The target is a phosphate ABC transporter substrate-binding protein from Alteromonadaceae.

Target sequence: MTKSLAIIWLLFSVVFSTTSFHASALNAENSIAVVVHSDSAVQSLSKAEVIDLFMGRFTETSDGEVLIPLDYKSELNLKGEFYQTLVNRSLRQVNSYWSRLLFSGRAKAPVQVNSVANLGELFNGNQHYIAYVPMNAVSEEMKIVLVLE

Starting minibinder sequence: NKDARYIRELIDRIFVLARLLAALEKKIKSGEFLKRFRKIAKKYAKMVARFAKELPKAKDLKKLFLKYRKESTKIEDEIDDLFDDVDEAAAKQ

Here is the predicted structure of the unmutated complex.
């Protein structure tokens, strides 16, 4: 225990990447797309990388790309489906998770936004954002990096 | 510097896990949950000890980072699962 505390103080991160994957279109009606800006260097992400980002575990992809997760204040059905599919947890469990993580003093919660409709403007303001949307809400400003089914 | 970012992020995770374990220990009322907690805490302690030994010898800090990123997330998953189970048990009372 005390040995780990004696090694304190250095920075930095990188995660291994997964290869690109052909998206399945067969069940896209209920699918959630994880998206980045269309000009982002990130082409695809594994589910594990998306979990790491949205649950505040790490700030970078396996390739070292910094991404800033966006989350919703009011899109509760979309938000609930996202976390249930991503980590098999209800919104109540996700809220409890963030409460204890923020109490730990070293976590950064996702940036809160009001609606899916405003993502395009937000993405133009910062190309490091990552978000999730229904498949039918993917726009030209967005690039799909993972499809959750 | 990229190497410094790798190590800082791991150290931040080590601190977060320590504080989560402390918070989890305070919530446990059951001997069954305490046994699970002790197994997780032992895994955590062993991970930190290995990291401390390997860090000064590491020639590839990216590879070291990816190894401990993976191991720390597995431990965090176990912590989160135990938190959920402890909370669920409390809600049934």
């Amino acid at each position: 225990m005390t040995k780990s505390l004696a090694i304190i103080w250095l920075l930095f991160s990188v995660v291994f990447s997964t290869t690109s994957f052909h998206a399945s279109a067969l069940n896209a009606e209920n699918s959630i797309a994880v998206v980045v800006h269309s000009d982002s260097a990130v082409q695809s992400l594994s589910k594990a990388e998306v979990i790491d980002l949205f649950m505040g575990r790490f700030t970078e992809t396996s390739d070292g790309e910094v991404l800033i997760p966006l989350d919703y204040k009011s899109e509760l059905n979309l938000k609930g489906e996202f976390y249930q599919t991503l980590v098999n947890r209800s919104l109540r469990q996700v809220n409890s998770y963030w409460s204890r993580l923020l109490f730990s003093g070293r976590a950064k919660a996702p940036v809160q936004v009001n609606s899916v409709a405003n993502l395009g403007e937000l993405f133009n303001g910062n190309q490091h954002y990552i978000a999730y949307v229904p498949m039918n809400a993917v726009s030209e400003e967005m690039k799909i990096v993972l499809v959750l089914e | 510097n990229k190497d410094a970012r790798y190590i800082r992020e791991l150290i931040d995770r080590i601190f977060v896990l320590a504080r989560l374990l402390a918070a989890l220990e305070k919530k446990i009322k059951s001997g069954e949950f305490l046994k699970r907690f002790r197994k997780i805490a032992k895994k955590y302690a062993k991970m930190v000890a290995r990291f401390a030994k390997e860090l000064p010898k590491a020639k590839d800090l990216k590879k070291l980072f990816l190894k401990y990123r993976k191991e720390s997330t597995k431990i965090e998953d176990e912590i989160d699962d135990l938190f959920d189970d402890v909370d669920e048990a409390a809600a049934k009372q």

Nothing here is measured in an experiment: structures and binding effects alike are computational predictions.

## Design 1: A4M

The binder is altered by A4M in its first helix, where Ala4 has no steady contact with the target. Its predicted grip stays about as it was. Met4 finds no lasting partner either, so the longer side chain probably adds nothing to the interface. The starting design remains the running best.

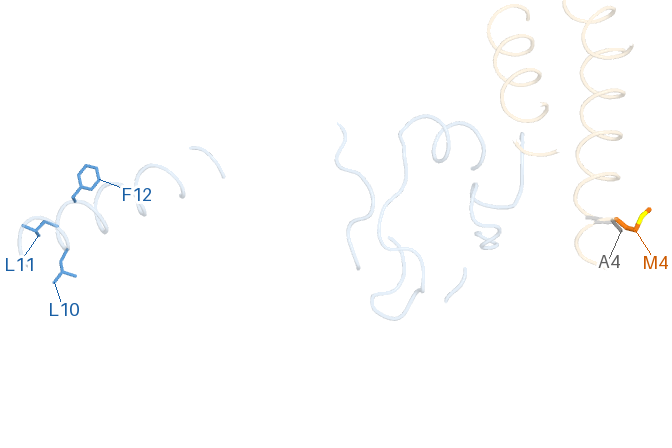
A4M with target Leu10, Leu11 and Phe12, showing the old side chain in gray, the new one in orange and target residues in blue. In every panel, a dashed line is a polar contact in that particular model; some don't hold up in repeat predictions, and the text doesn't count them.

## Design 2: D84R

Asp84, in the binder's third helix, forms a salt bridge with target Arg89 and rests against target Gln93. Applied to the running best, D84R is predicted to disfavor binding. Arg84 lies against target Arg89, and the binder shifts on the target. Repulsion between the two positive side chains is a likely cause, and the change is dropped.

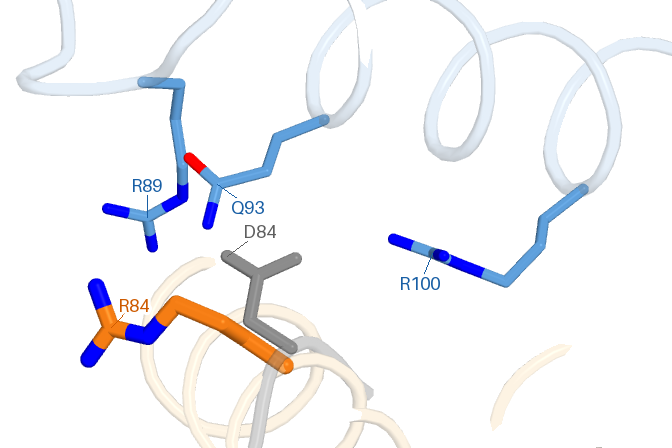
D84R with target Arg89, Gln93 and Arg100.

## Design 3: T73S

T73S removes a methyl group from Thr73, a third-helix binder residue that sits against target Phe58. Predicted affinity improves over the running best. Ser73 trades the contact with the ring for a hydrogen bond to target Asp52. Serine has no branch on its beta carbon, which may leave its hydroxyl freer to turn toward the carboxylate. This design becomes the running best.

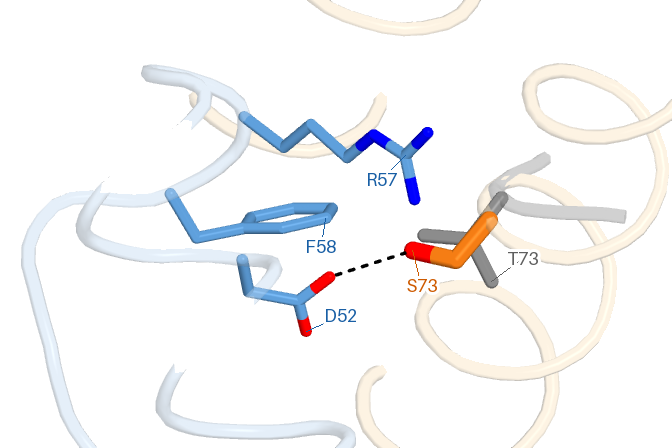
T73S with target Asp52, Arg57 and Phe58.

## Design 4: E9S and E76D

Here E9S and E76D are examined together. In the binder's first helix, Glu9 touches target Phe58 and hydrogen-bonds to target Thr59, but lies near the like charge of target Glu60. In the third helix, Glu76 forms a salt bridge with target Arg57 and a hydrogen bond with target Tyr97. Modelled binding is enhanced by the pair.

Ser9 keeps the Phe58 contact and hydrogen-bonds to Glu60, while Asp76 keeps the bridge to Arg57 without the bond to Tyr97. Binder Arg5 loses its bridge to Glu60, but target Asp63 gains a backbone hydrogen bond from binder Lys2 and a salt bridge from binder Lys62. Relief of repulsion near Glu60 is a plausible contributor, though neither change can be credited alone. Both are carried forward.

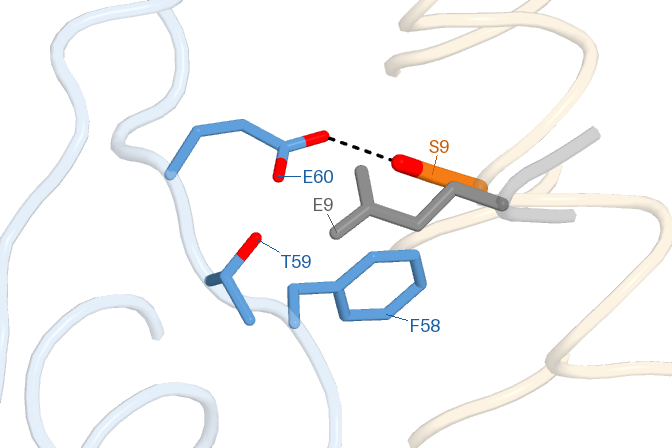
E9S with target Phe58, Thr59 and Glu60.

## Design 5: L20V

L20V shortens Leu20 in the binder's first helix, which leans on target Arg100 and Ser104. Computed affinity comes out essentially flat. Val20 only grazes target Leu101, suggesting that the leucine's packing contributes little. The running best keeps Leu20.

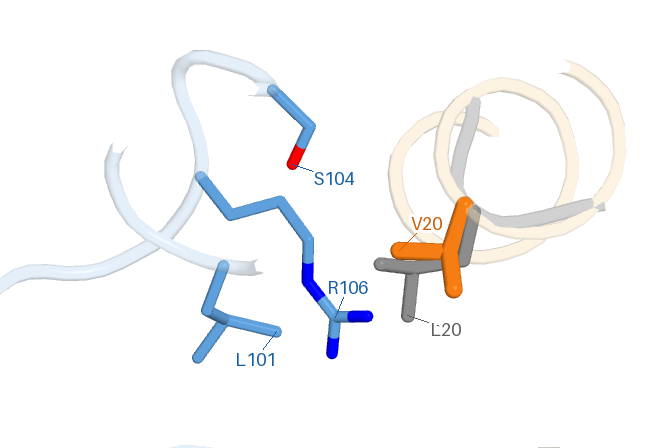
L20V with target Leu101, Ser104 and Arg106, the old binder overlaid on the new pose.

## Design 6: R69A and D84E

R69A and D84E both fall in the binder's third helix. Arg69 lies against target Asp52 and Phe58, forms a salt bridge with that aspartate and hydrogen-bonds to the backbone of target Glu60. Asp84 pairs with target Arg89 and touches target Gln93. Predicted binding by this variant trails far behind that of the running best.

The binder can no longer be placed reliably on the target, so its new contacts are unknown. R69A is the likelier cause, since alanine can replace none of arginine's polar interactions, whereas D84E preserves a charge. The paired changes cannot establish that, and both are discarded.

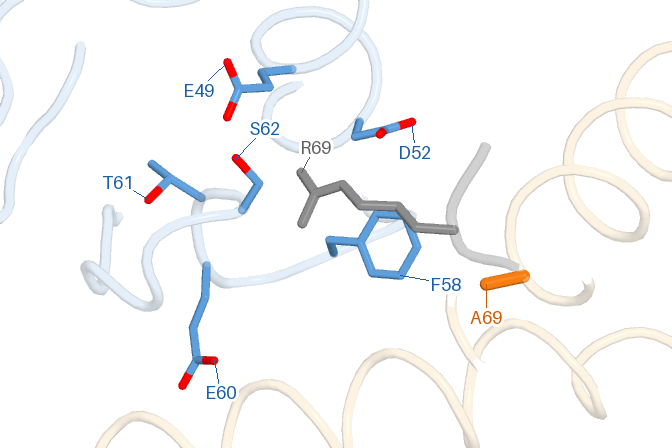
R69A with nearby target residues, including Asp52, Phe58 and Glu60.

## Design 7: R8K

The binder is altered by R8K in its first helix, where Arg8 sits near the like charge of target Arg106. Its modelled hold on the target is much the same. Lys8 has no persistent target contact, so any repulsion from the arginine was probably minor. Arg8 stays.

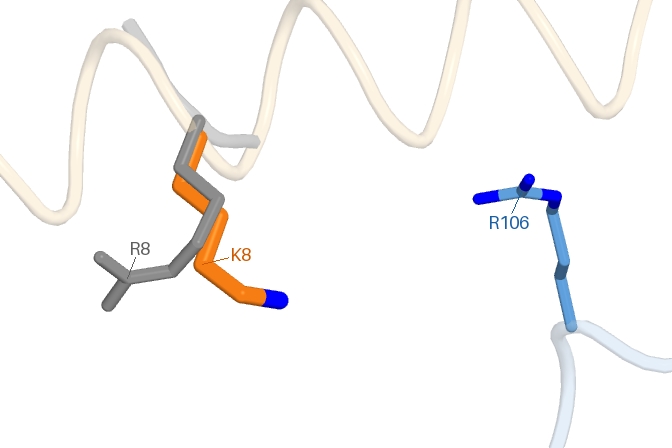
R8K with target Arg106.

## Design 8: V16K

Val16, in the binder's first helix, lightly brushes target Leu101, Ser104 and Arg106. Applied to the running best, V16K disfavors binding in the prediction.

Lys16 lies against Arg106, and the binder moves. Binder Leu24 and Asp87 now reach target Arg100, and binder Lys27 reaches target Phe103. In exchange, binder Ser9, Asp12 and Arg19 lose their respective interactions with target Phe58, Arg106 and the Ser104 backbone. A long positive side chain beside an arginine probably forces this rearrangement, and the new contacts do not appear to repay the cost. The change is dropped.

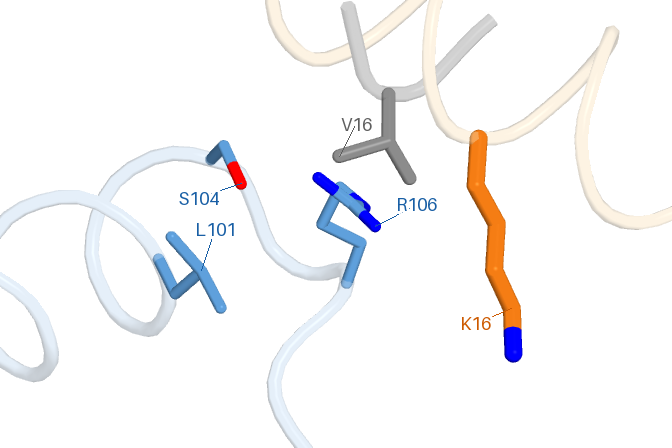
V16K with target Leu101, Ser104 and Arg106.

## Design 9: F83Y

F83Y adds a hydroxyl to Phe83, a third-helix binder residue resting on target Arg100. Predicted affinity is retained from the running best. Tyr83 makes the same contact, and its hydroxyl gains no hydrogen bond to the target, so either ring seems to serve. Phe83 is kept.

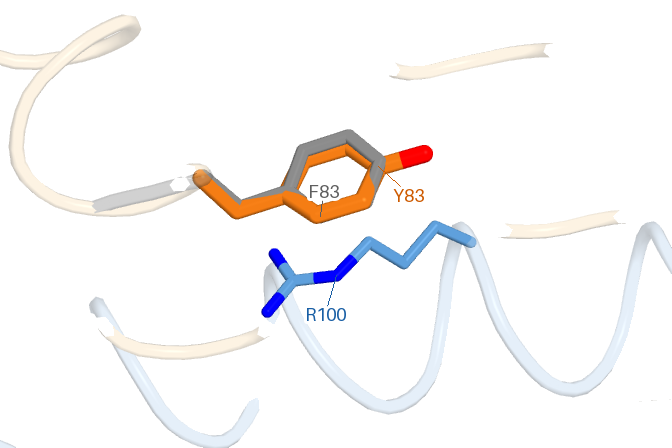
F83Y with target Arg100, the old binder superimposed on the new pose.

## Design 10: K62I

Here K62I is examined, replacing the lysine in the binder's third helix that forms a salt bridge with target Asp63. Computed binding is greatly diminished. Ile62 has no stable partner on the target. The first helix suffers too, as binder Lys2 lets go of the Asp63 backbone and binder Ser9 loses target Phe58 and Glu60. The salt bridge may therefore help hold this target loop against both helices. Lys62 stays.

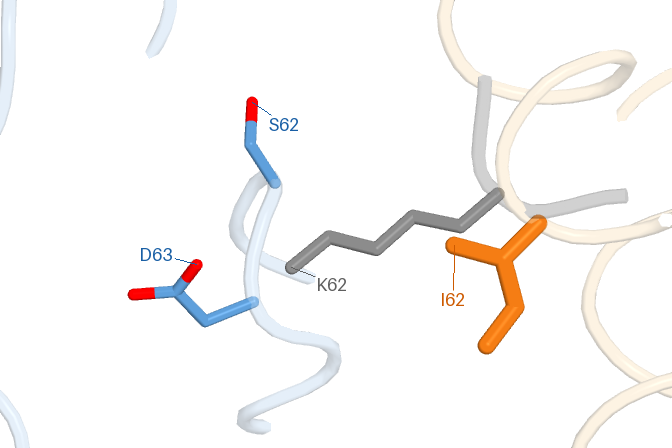
K62I with target Ser62 and Asp63.

## Design 11: S73I

S73I puts a branched, nonpolar side chain in place of binder Ser73, which hydrogen-bonds to target Asp52. Predicted affinity goes sharply down. Ile73 presses against target Asp52 and Phe58 but cannot form the hydrogen bond, and binder Asp84 loses touch with target Gln93.

Covering a carboxylate with hydrocarbon is generally costly. Since threonine and isoleucine both contact Phe58 and both fare worse than serine, a small polar partner for Asp52 seems to matter more here than added packing. Ser73 remains.

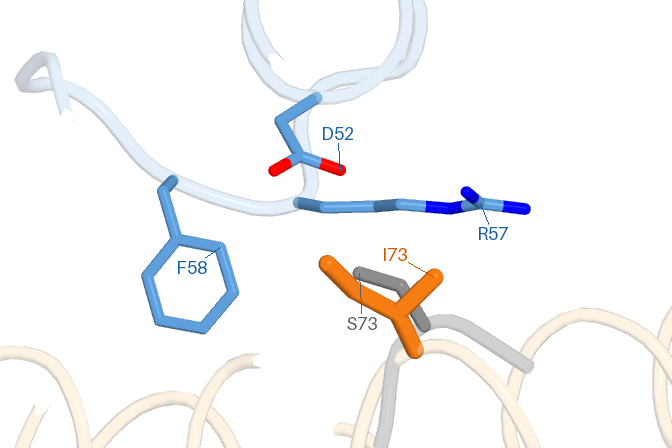
S73I with target Asp52, Arg57 and Phe58.

## Design 12: D84N

D84N swaps a carboxylate for a neutral amide at binder Asp84, which bridges to target Arg89 and contacts target Gln93. Modelled binding by this variant surpasses that of the running best.

Asn84 keeps the Gln93 contact and gives up the bridge. Binder Asp80 switches from target Arg57 to Arg89, and binder Asp87 gains a bridge to target Arg100. This stretch of the binder is crowded with acids, and removing one may let the others pair more favorably. Asparagine also avoids the like-charge contact seen with D84R. This design becomes the running best.

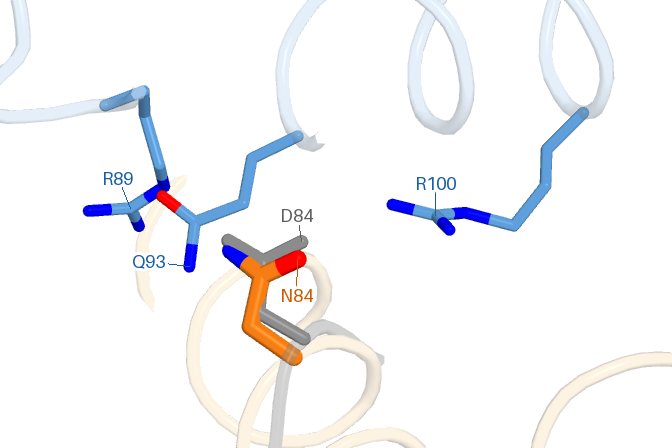
D84N with target Arg89, Gln93 and Arg100.

## Design 13: R13Q and V16T

The binder's first helix is altered by R13Q and V16T. Arg13 hydrogen-bonds to the backbone of target Gly56 and Arg57 and lies along target Arg57 and Phe58, while Val16 now rests on target Arg106. The predicted grip is about as before.

Gln13 preserves the packing and exchanges the backbone bonds for a hydrogen bond to Arg106. Thr16, close to valine in shape, still touches that arginine, though binder Asp12 loses its bridge to it and binder Phe15 its packing. Gains and losses may roughly cancel. Neither change is adopted.

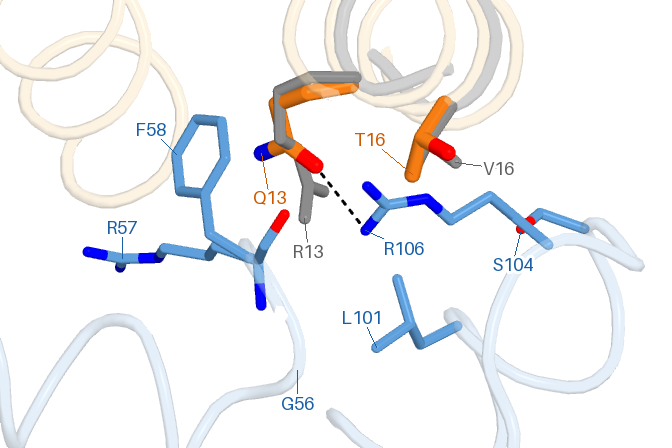
R13Q and V16T with target Gly56, Arg57, Phe58, Leu101, Ser104 and Arg106.

## Design 14: R13Q and A23G

This design pairs R13Q with A23G. Binder Arg13 engages the target loop from Gly56 to Phe58, while Ala23, further along the same helix, has no regular target contact. Applied to the running best, the pair is predicted to be binding-neutral. Gln13 lies against target Arg57 and Phe58, Gly23 finds no partner, and binder Phe15 parts from target Arg106. The packing that glutamine preserves may be enough at this position. The running best is unchanged.

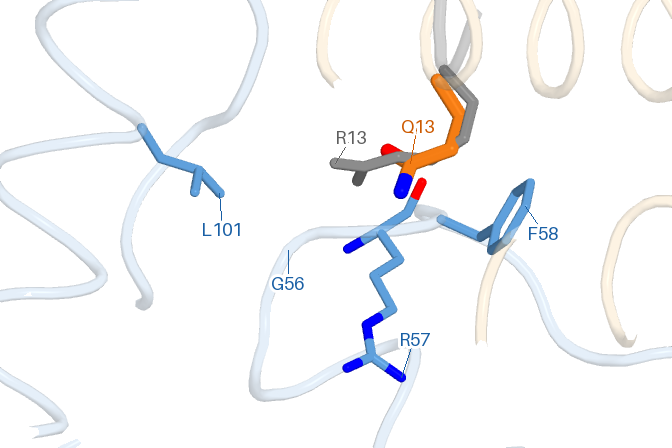
R13Q with target Gly56, Arg57, Phe58 and Leu101.

## Design 15: R13Q

R13Q now appears alone, removing the binder guanidinium group that bonds to the backbone of target Gly56 and Arg57. Computed affinity stays near that of the running best. Gln13 touches target Arg57 and Phe58 and hydrogen-bonds to target Arg106, which again loses binder Asp12 and Phe15. The positive charge at position 13 thus appears dispensable, and V16T and A23G probably had little effect of their own. Arg13 is kept.

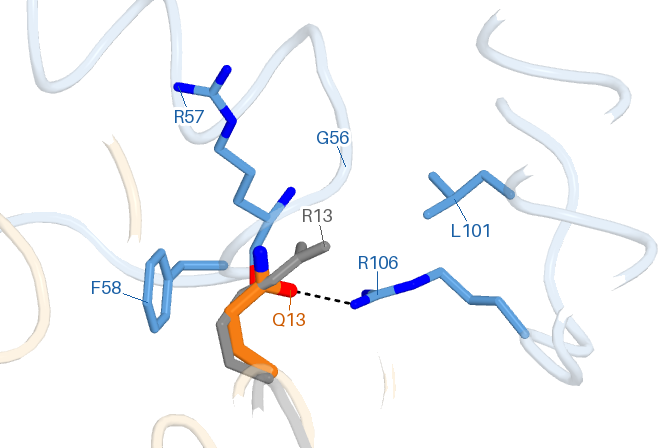
R13Q with target Gly56, Arg57, Phe58, Leu101 and Arg106.

## Design 16: D76S

Here D76S is examined, at a binder aspartate that sits against target Arg57 and forms a salt bridge with it. Predicted binding is largely unaffected. Ser76 still touches Arg57, binder Val16 gains contact with target Ser104, and binder Arg13 loses its bond to target Gly56. Binder Asp77 also pairs with Arg57, which may explain why the lost bridge costs so little. Asp76 stays.

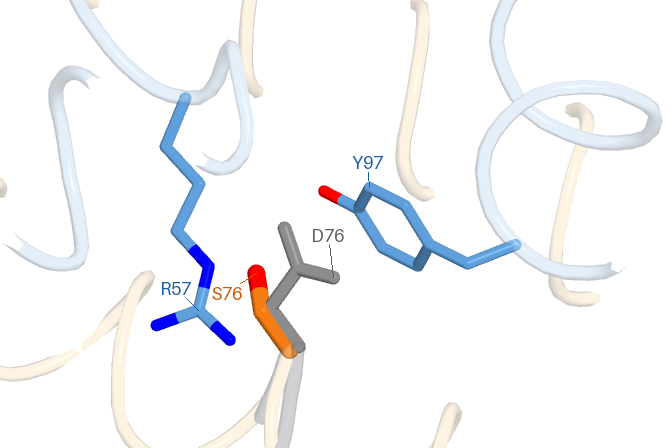
D76S with target Arg57 and Tyr97.

## Design 17: R13D

R13D reverses the charge of binder Arg13, which lies on target Arg57 and Phe58 and bonds to the target backbone at Gly56 and Arg57. Modelled affinity falls steeply. No dependable arrangement of the complex emerges, so there are no new contacts to explain the fall. Because glutamine is tolerated, loss of the positive charge alone is an unlikely cause. Aspartate may be too short to preserve the packing, and its negative charge may sit badly near the backbone carbonyls. The change is discarded.

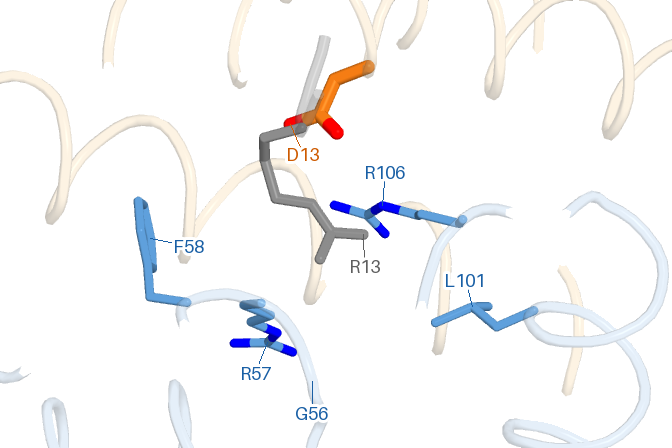
R13D with target Gly56, Arg57, Phe58, Leu101 and Arg106.

## Design 18: R19K

R19K replaces Arg19 in the binder's first helix, which touches target Ser104, hydrogen-bonds to its backbone and lies near the positive charge of target Arg106. Predicted binding by the variant resembles that of the running best. Lys19 keeps the interactions with Ser104 without the close approach to Arg106, suggesting that either long hydrogen-bond donor will do. Arg19 is retained.

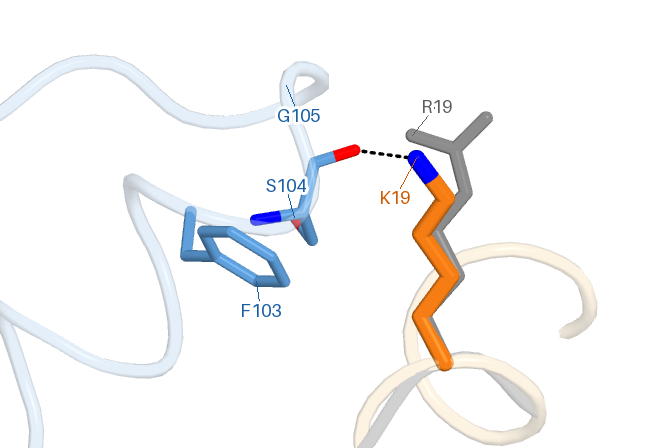
R19K with target Phe103, Ser104 and Gly105.

## What the predictions favor

The best design overall is design 12, which carries E9S, T73S, E76D and D84N. It is predicted to bind far better than the starting design, and its interface is modelled with confidence.

Final sequence: NKDARYIRSLIDRIFVLARLLAALEKKIKSGEFLKRFRKIAKKYAKMVARFAKELPKAKDLKKLFLKYRKESSKIDDEIDDLFNDVDEAAAKQ

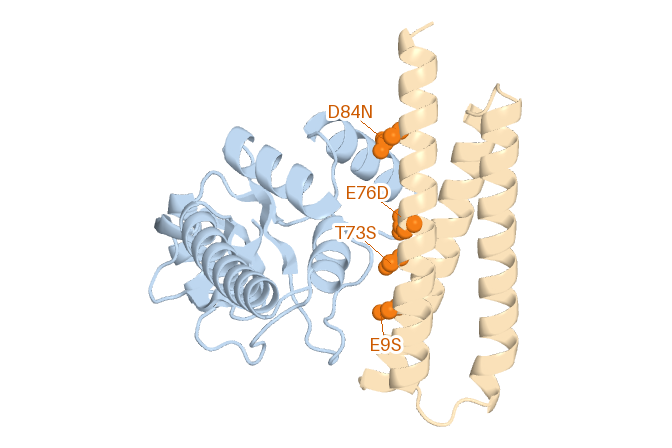
The final complex, with the target in pale blue, the binder in pale orange and the side chains that differ from the start as orange spheres.

The predictions favor a binder whose first and third helices engage target Asp52 and the loop from Gly56 to Val66. Binder position 62 does well with a positive side chain for target Asp63, and position 73 with a small hydroxyl-bearing one for Asp52. Binder Arg69, which reaches target Asp52, Phe58 and Glu60, looks worth preserving, although it was never changed alone. Position 13 accepts arginine or glutamine, both long enough to lie along target Arg57 and Phe58. Serine at position 9 and aspartate at 76 are favored as a pair, with serine also tolerated at 76.

Toward target Arg57, Arg89 and Arg100, the favored design presents acids at binder positions 77, 80, 81 and 87, with neutral asparagine at 84 and an aromatic ring at 83. Near target Ser104 and Arg106, a compact uncharged residue suits binder position 16, and arginine or lysine suits 19. The changes tried at binder positions 4, 8, 20 and 23 make little predicted difference.

The predictions argue against positive charge at binder positions 16 and 84, next to target arginines, and against aspartate at 13. They also argue against nonpolar replacements for the binder's partners of target Asp52 and Asp63, even where the replacement adds packing.